Mutating an antibody Fv against a Streptomyces oxidoreductase domain protein

The target was a Gfo/Idh/MocA-like oxidoreductase N-terminal domain-containing protein from Streptomyces.

Target sequence: MTGNPNAPLRVALVGYGLAGSVFHAPLIAATEGLTLDTVVTSNEERRAQARAEFPGVRFAASPDELWPRADELDLIVIASPTRPTSDSRRPPSRPVCR

Starting Fv: VH: EVQLVESGGGLIQPGGSLRLSCAASGFTRRVGIMSWVRQAPGKGLEWVSVIINETITGYADSVKGRFTISRDNSKNTLYLQMSSLRAEDTAVYYCARVKMNSMDYWGQGTMVTVSS VL: DIQMTQSPFTLSASVGDRVTITCRASQSVGFFLNWYQQKPGKAPKLLIYAGSHLHSGVPSRFSGSESGTDFTLTISSLQPEDFATYYCQQSSLLGYTFGQGTKVEIK

Structure prediction before any mutation:
């Protein structure tokens, strides 16, 4: 059995409002070793926006559609429903991007 | 089919260093995200560290600055380098695979005892 | 850090009982809440992921639910193999924090 151990991890982003579209999606796409695979939103305007900015991105209408895709995804990120603070991802025990 | 096997545990004095290994086998694709979790004798589970990839890692506050998680993808092996060990680091150390934000495969654990 | 508080710490029950274990997060974790079962001398096993979804091979007598920051694991009819310690875990990218555990013992 083989695979590319250096292939990007496939991220599903839940939410494509202000936080998702302006902060989370660009950050994921710009982070080495991650790729934005799926955006979870049922809003067609937000889907059109995401499709334009990230060609090839897939969609799900709700988080429940992610579980059948478990073999195709590695990580789920939820965009905050409130605006992030200066420590917006609650930093003390989380992965550090360098 | 999938196996995670920890090794490298043992008895060490306070202030000492020790490196744990976790050998992964049976995965059909890359192993992906890996984590260390420990359990002190008679106590609950405590998350220690996670590695997303070689540049994205995370640590519990209790070990930050003393422990370093790393991996060697050519050997399919996860490491935990522990230094400045304290008595409260005494625990069984498990490695686990993280998939879609849950730990779906676990090793059997390796015991680390920090005692003078 | 997100704190996960389980209750009760210990629960005595008989085979056939309905068992309920509660886990409270100190702040919102969305649906990133998992439940694990651990028997003495063994590694933990994943039971429920994303608050309410059963992991492969887990019997349907196990279920999970949530209300705000309170999460509940329910065993609808306790079986002999269910006497174990249960842990909740939040698993957001902000860290992976376990509750302190609930030991389910034979009454």
């Amino acid at each position: 059995m083989t695979g590319n151990p250096n292939a990007p991890l496939r991220v599903a982003l839940v939410g494509y409002g202000l936080a998702g579209s302006v902060f989370h999606a660009p950050l994921i796409a710009a982070t080495e070793g991650l790729t934005l695979d799926t955006v979870v939103t049922s809003n067609e305007e937000r889907r059109a926006q995401a499709r334009a900015e990230f060609p090839g991105v897939r969609f799900a209408a709700s988080p429940d559609e992610l579980w059948p895709r478990a073999d195709e995804l590695d990580l789920i990120v939820i965009a905050s429903p409130t605006r992030p603070t200066s420590d917006s991802r609650r930093p003390p025990s989380r992965p550090v991007c360098r | 089919e999938v196996q995670l096997v920890e090794s490298g545990g043992g008895l060490i004095q306070p202030g000492g260093s020790l490196r744990l290994s976790c050998a992964a086998s049976g995965f059909t694709r890359r192993v992906g995200i890996m984590s260390w979790v420990r359990q002190a004798p008679g106590k609950g589970l405590e998350w220690v560290s996670v590695i997303i990839n070689e540049t994205i890692t995370g640590y519990a506050d209790s070990v930050k600055g003393r422990f370093t998680i790393s991996r060697d993808n050519s050997k399919n092996t996860l490491y935990l380098q522990m230094s400045s060990l304290r008595a409260e680091d005494t625990a069984v150390y498990y490695c686990a695979r993280v998939k879609m934000n849950s730990m779906d495969y676990w090793g059997q654990g390796t015991m680390v005892t920090v005692s003078s | 850090d997100i704190q996960m508080t389980q209750s009760p710490f210990t629960l005595s029950a008989s085979v056939g009982d309905r068992v309920t274990i509660t886990c409270r997060a100190s702040q919102s974790v969305g649906f990133f809440l998992n439940w694990y079962q651990q028997k003495p001398g063994k590694a933990p096993k994943l039971l429920i992921y994303a608050g309410s979804h059963l992991h492969s091979g887990v019997p349907s007598r196990f279920s999970g639910s949530e209300s705000g920051t309170d999460f509940t694991l329910t065993i609808s009819s306790l079986q002999p193999e269910d006497f174990a310690t249960y842990y909740c875990q939040q698993s957001s990218l902000l860290g992976y924090t376990f509750g302190q555990g609930t030991k389910v013992e034979i009454k």

All structures and binding outcomes here were estimated by computation, and none was measured. Heavy- and light-chain residues carry the prefixes H: and L:, target residues have no prefix, and numbering is sequential along each chain. Each mutant was made from, and compared with, the best design so far, called the baseline.

The starting Fv sat against a largely hydrophobic surface. In CDR-H3, H:M100 lay among L66, W67, A70, L73 and I76 and shared a backbone hydrogen bond with D74. On either side, H:K99 formed a salt bridge with D74 and H:N101 hydrogen-bonded to the backbone of the strand residue I76. The light chain surrounded the helical W67 with L:F31, L:Y49, L:A50 and L:H53, while L:F31 and L:F32 covered I76 and I78. In CDR-H1, H:I33 rested on L9 and L75.

1. Carrying H:R30F, H:I52F and H:N101D, the binder was predicted to attach less firmly. In CDR-H1, H:R30 had bonded to the A7 and P8 backbones and paired with D74, whereas phenylalanine merely rested on P5. The binder shifted and H:F52 gained L75, but H:D101 lost the hydrogen bond to I76. The lost polar contacts probably outweighed the new hydrophobic ones.

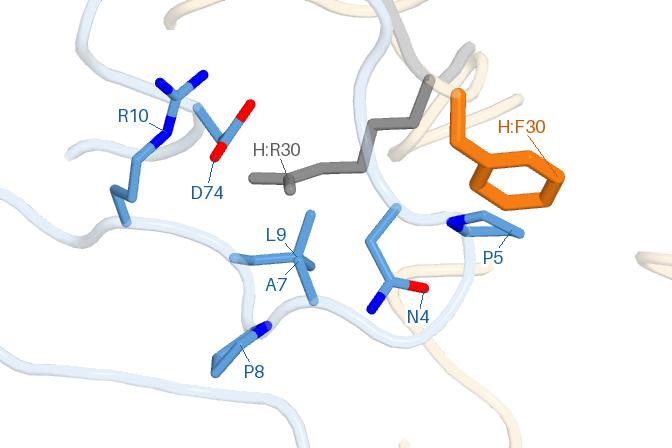
H:R30F near P5, A7, P8 and D74, with the old side chain gray, the new one orange and target residues blue. Only one of the repeated predictions is pictured each time, with dashes for its possible hydrogen bonds; the text follows the consensus of the predictions, so the two can differ.

2. Our model estimated that L:Y49L did not appreciably change binding. This framework position leaned on W67 with either side chain, despite a shift in pose, suggesting that the contact did not require an aromatic ring. The baseline stayed.

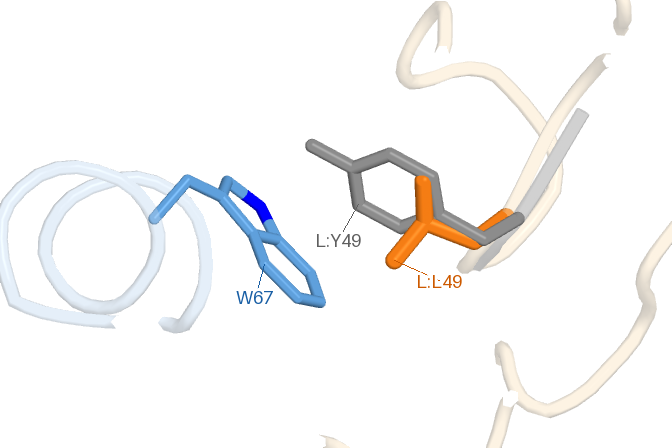
L:Y49L beside the target's W67.

3. The form with H:T55S, H:M100L and H:N101G performed far worse than the baseline in the prediction. Position H:55 had no stable contact either way, and H:L100 kept most of methionine's hydrophobic neighbours but lost the backbone bond to D74. H:G101 let go of I76, perhaps because glycine made CDR-H3 more flexible. The binder moved, also separating H:N73 from P5 and breaking the hydrogen bond from L:H53 to W67.

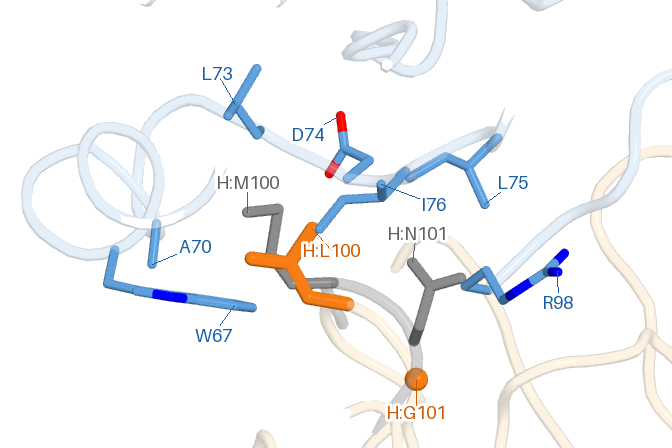
H:M100L and H:N101G with W67, A70, D74 and I76.

4. Versus the baseline, the mutant with L:A50L and L:L94M was predicted to bind about equally well. L:L50 met W67 as alanine had, and L:M94 only grazed S93. Elsewhere, heavy-chain contacts with P5, P8 and L66 dropped away. Extra bulk beside W67 brought no evident benefit, and neither mutation was kept.

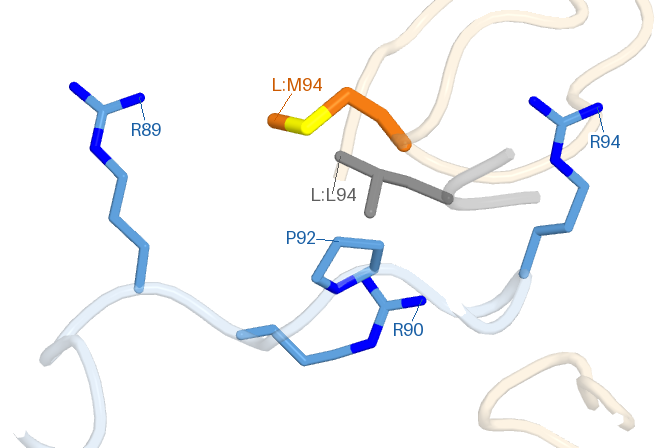
L:L94M near R89, R90, P92 and R94.

5. The next changes were H:I56Y, H:K99N and L:S28W, and the computed hold on the target was looser. In a shifted pose, H:Y56 traded P95 and C97 for a hydrogen bond to T31, and L:W28 reached S80 and P81. The shorter, neutral H:N99, however, lost lysine's salt bridge to D74 and its bonds to the A70 and L73 backbones. That loss was a plausible cause, though it was not isolated.

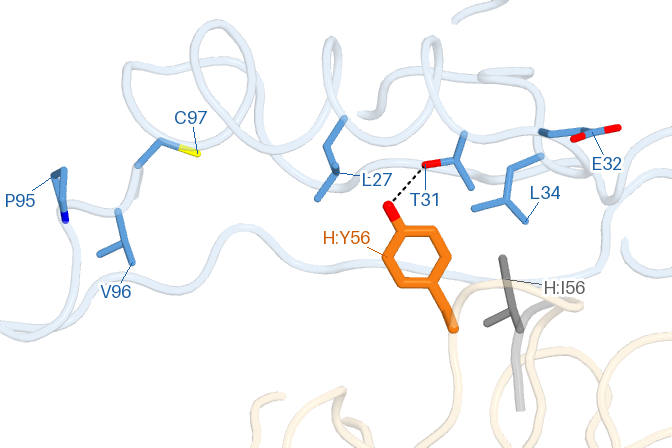
H:I56Y with T31, P95 and C97.

6. With H:T57Q and L:L93F in place, predicted binding was about the same as for the baseline. Neither residue at H:57 engaged the target consistently. As the pose changed, L:93 in CDR-L3 moved from V77 to L75, apparently an even exchange of hydrophobic partners.

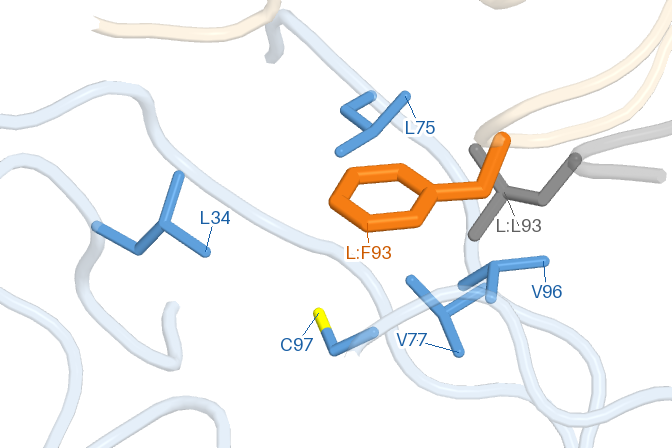
L:L93F near L34, L75 and V77.

7. Carrying H:N53T, the binder was expected to attach more firmly. This CDR-H2 asparagine had hydrogen-bonded to the backbone of E32, whereas threonine settled against G33 and L34 as the binder repositioned. Its compact, methyl-bearing side chain may have fitted this junction of loop and strand better than an amide. This mutant became the baseline.

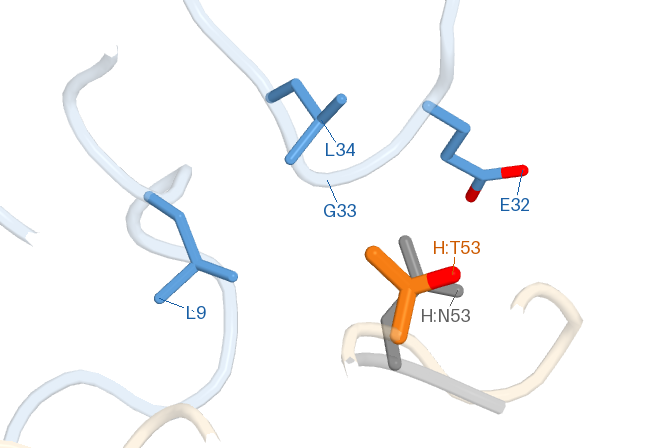
H:N53T beside E32, G33 and L34.

8. Our model estimated that H:R30P with H:I33R greatly diminished binding. H:R30 had bonded to the A7 backbone and touched L9, while H:I33 had covered L9 and L75. The mutant could not be placed reliably, so its contacts were unknown. Proline may have distorted CDR-H1, or arginine may have forced a charge against the leucines.

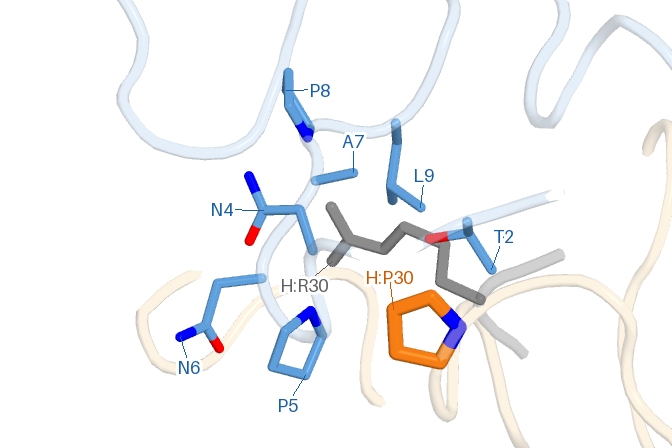
H:R30P with P5, A7 and L9.

9. The form with H:V31M, H:I56L and L:H53Q performed better than the baseline in the prediction. H:31 remained without a stable contact, while H:56 went from skimming T31 and L34 to resting on C97. L:Q53 stayed against W67 but lacked histidine's hydrogen bond. The pose also moved, and the contacts did not clearly explain the gain. All three mutations were carried forward.

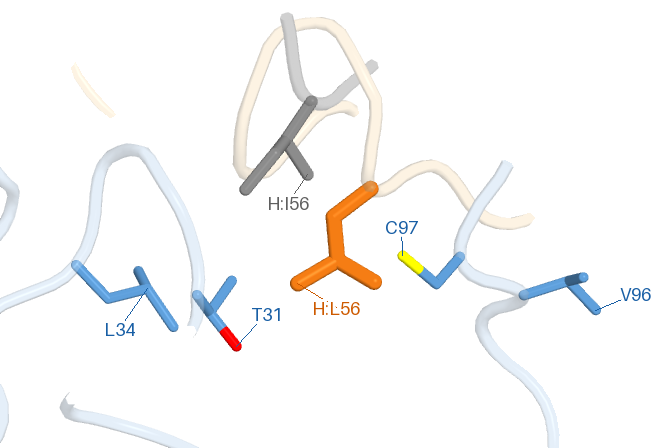
H:I56L among T31, L34, V96 and C97.

10. Versus the baseline, the mutant with H:L56I and L:S92N bound about equally well in the model. The restored isoleucine left C97 for glancing contact with T31 and L34, and L:92 had no lasting partner before or after. This hinted that leucine at H:56 had not alone produced the preceding gain. The baseline was retained.

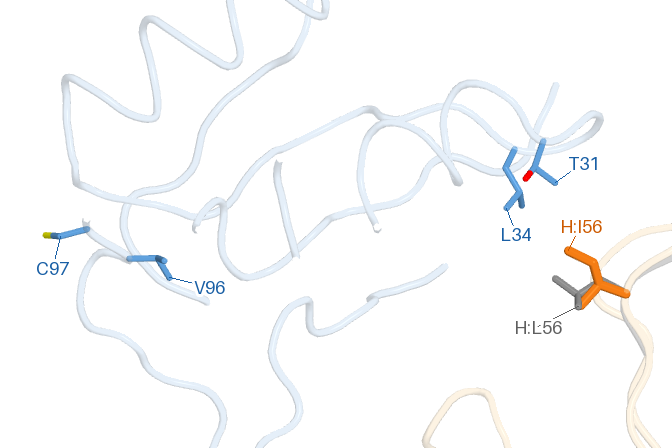
H:L56I with T31, L34 and C97.

11. The changes H:R29D, H:T55D and L:S28F left the computed hold neither tighter nor looser. H:D29 removed a positive charge from beside R10, but H:D55 placed a negative one near E32, and L:F28 came to lie against R89. Relieving one repulsion while creating another may have cancelled out.

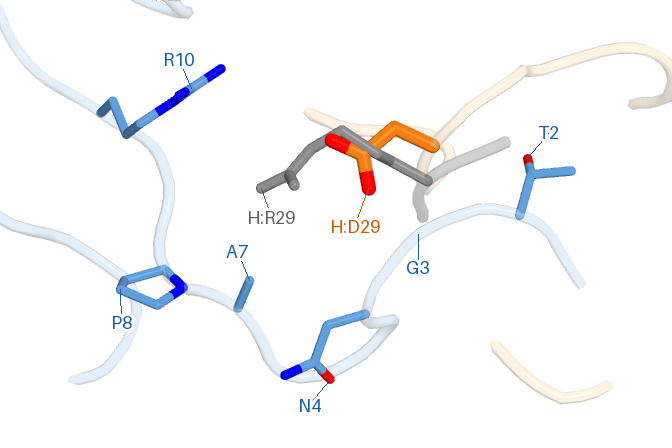
H:R29D near T2, G3 and R10.

12. With L:S92L in place, modelled binding stayed close to the baseline's. Serine had made no consistent contact, and leucine only brushed V96 in an altered pose. This CDR-L3 position seemed too peripheral to bury much of a hydrophobic side chain.

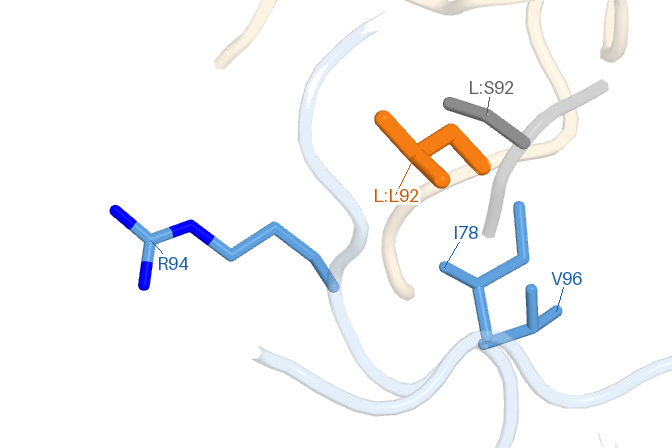
L:S92L with I78, R94 and V96.

13. Carrying H:M100K, the binder was predicted to attach less firmly. Lysine kept A70 and formed a salt bridge with D71, but gave up hydrophobic contact with W67, L73 and I76, and its backbone bond moved from D74 to L73. The shifted pose even paired H:R29 with D74. The new salt bridges apparently could not replace a nonpolar side chain lodged between helix and strand.

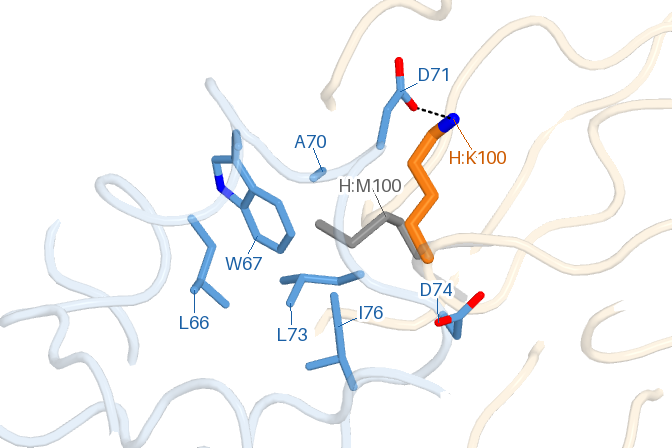
H:M100K among W67, A70, D71, L73 and I76.

14. Our model estimated that H:G32W with L:L94Y left binding essentially unchanged. Despite its size, H:W32 only skimmed L9 and D74, while L:Y94 firmed up a light contact with P91. The pose adjusted, but these rings probably buried too little surface to matter.

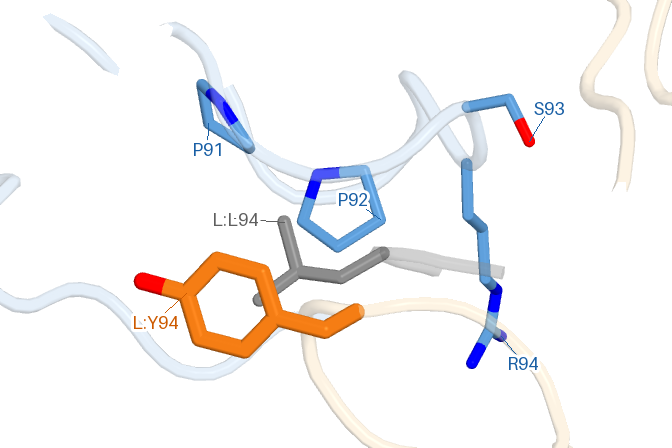
L:L94Y beside P91, P92, S93 and R94.

15. The form with H:T55S and H:M100L was predicted to perform on a par with the baseline. H:S55 just grazed R98. H:L100 lost W67 but retained A70, L73, I76 and the backbone bond to D74, although H:N101 sat less snugly on I76. Mutant 3 had combined these mutations with H:N101G, so glycine was the likely cause of that large loss, with the caveat that the baselines differed.

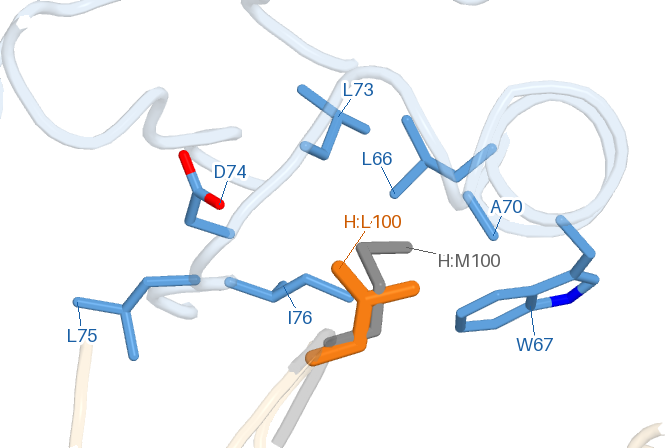
H:M100L among W67, A70, L73, D74 and I76.

16. Versus the baseline, H:R30L was computed to bind about equally well. By this stage arginine simply lay against P5, without its original polar contacts, and leucine did the same. In this pose the charge appeared dispensable, and the baseline stood.

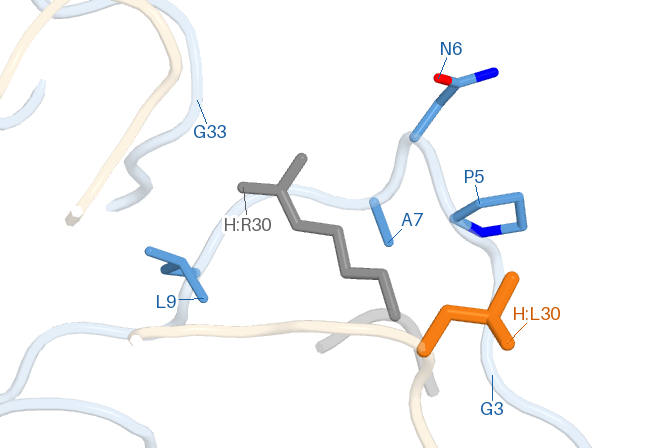
H:R30L near P5, A7 and L9.

17. The changes L:G30D and L:F32L made the predicted hold tighter. In CDR-L1, L:D30 reached I78, where glycine had made no stable contact, and L:L32 kept phenylalanine's partners, I76 and I78. H:M100 also settled against D74. With no salt bridge from the aspartate, a closer fit along the strand seemed the likelier explanation, though neither mutation could be credited alone. Both were kept.

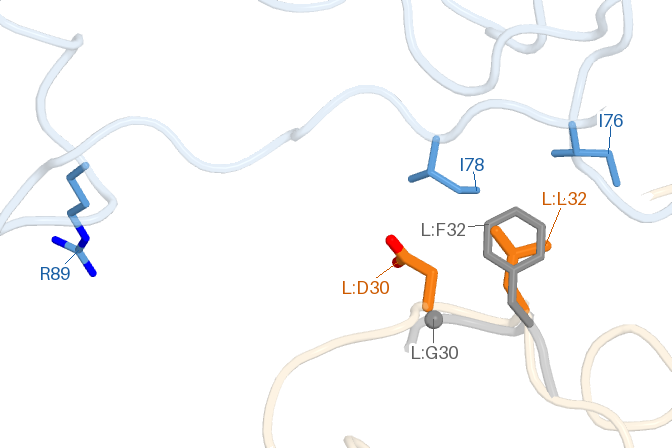
L:G30D and L:F32L with I76, I78 and R89.

The best design overall was mutant 17, which carried H:V31M, H:N53T, H:I56L, L:G30D, L:F32L and L:H53Q. It was predicted to bind far better than the starting Fv, and its interface was modelled with confidence.

Final Fv: VH: EVQLVESGGGLIQPGGSLRLSCAASGFTRRMGIMSWVRQAPGKGLEWVSVIITETLTGYADSVKGRFTISRDNSKNTLYLQMSSLRAEDTAVYYCARVKMNSMDYWGQGTMVTVSS VL: DIQMTQSPFTLSASVGDRVTITCRASQSVDFLLNWYQQKPGKAPKLLIYAGSQLHSGVPSRFSGSESGTDFTLTISSLQPEDFATYYCQQSSLLGYTFGQGTKVEIK

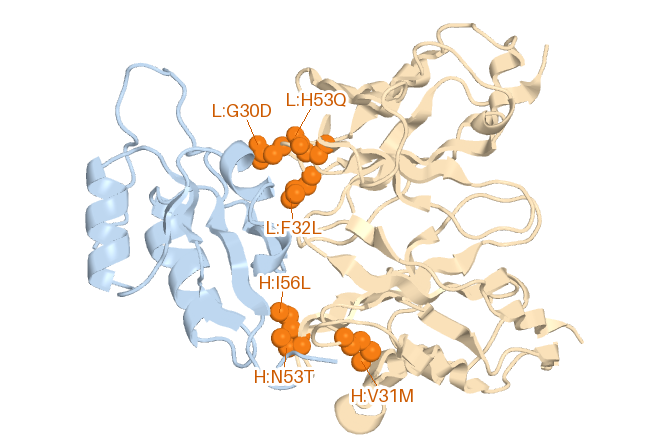
The whole final complex, with the target pale blue, the binder pale orange and side chains that differ from the start as orange spheres.

For this target, the predictions favored a CDR-H3 anchored along L73 to I76. That meant lysine at H:99 to pair with D74, a nonpolar methionine or leucine at H:100, and asparagine at H:101 to bond to the I76 backbone. Around this core, they favored hydrophobic cover for L9 and L75 from H:I33, and a compact threonine at H:53 against G33 and L34. On the light chain, the preferred design had the aromatic L:F31 spanning helix and strand, L:D30 and L:L32 together at I78, and L:Y49, L:A50 and L:Q53 around W67.

The predictions argued against lysine at H:100, even though it formed a salt bridge. With less certainty, because the mutations came in groups, they also disfavored removing the charge at H:99, putting glycine or aspartate at H:101, and combining proline at H:30 with arginine at H:33. Larger side chains at edge positions such as H:32, L:92 and L:94 brought no predicted gain.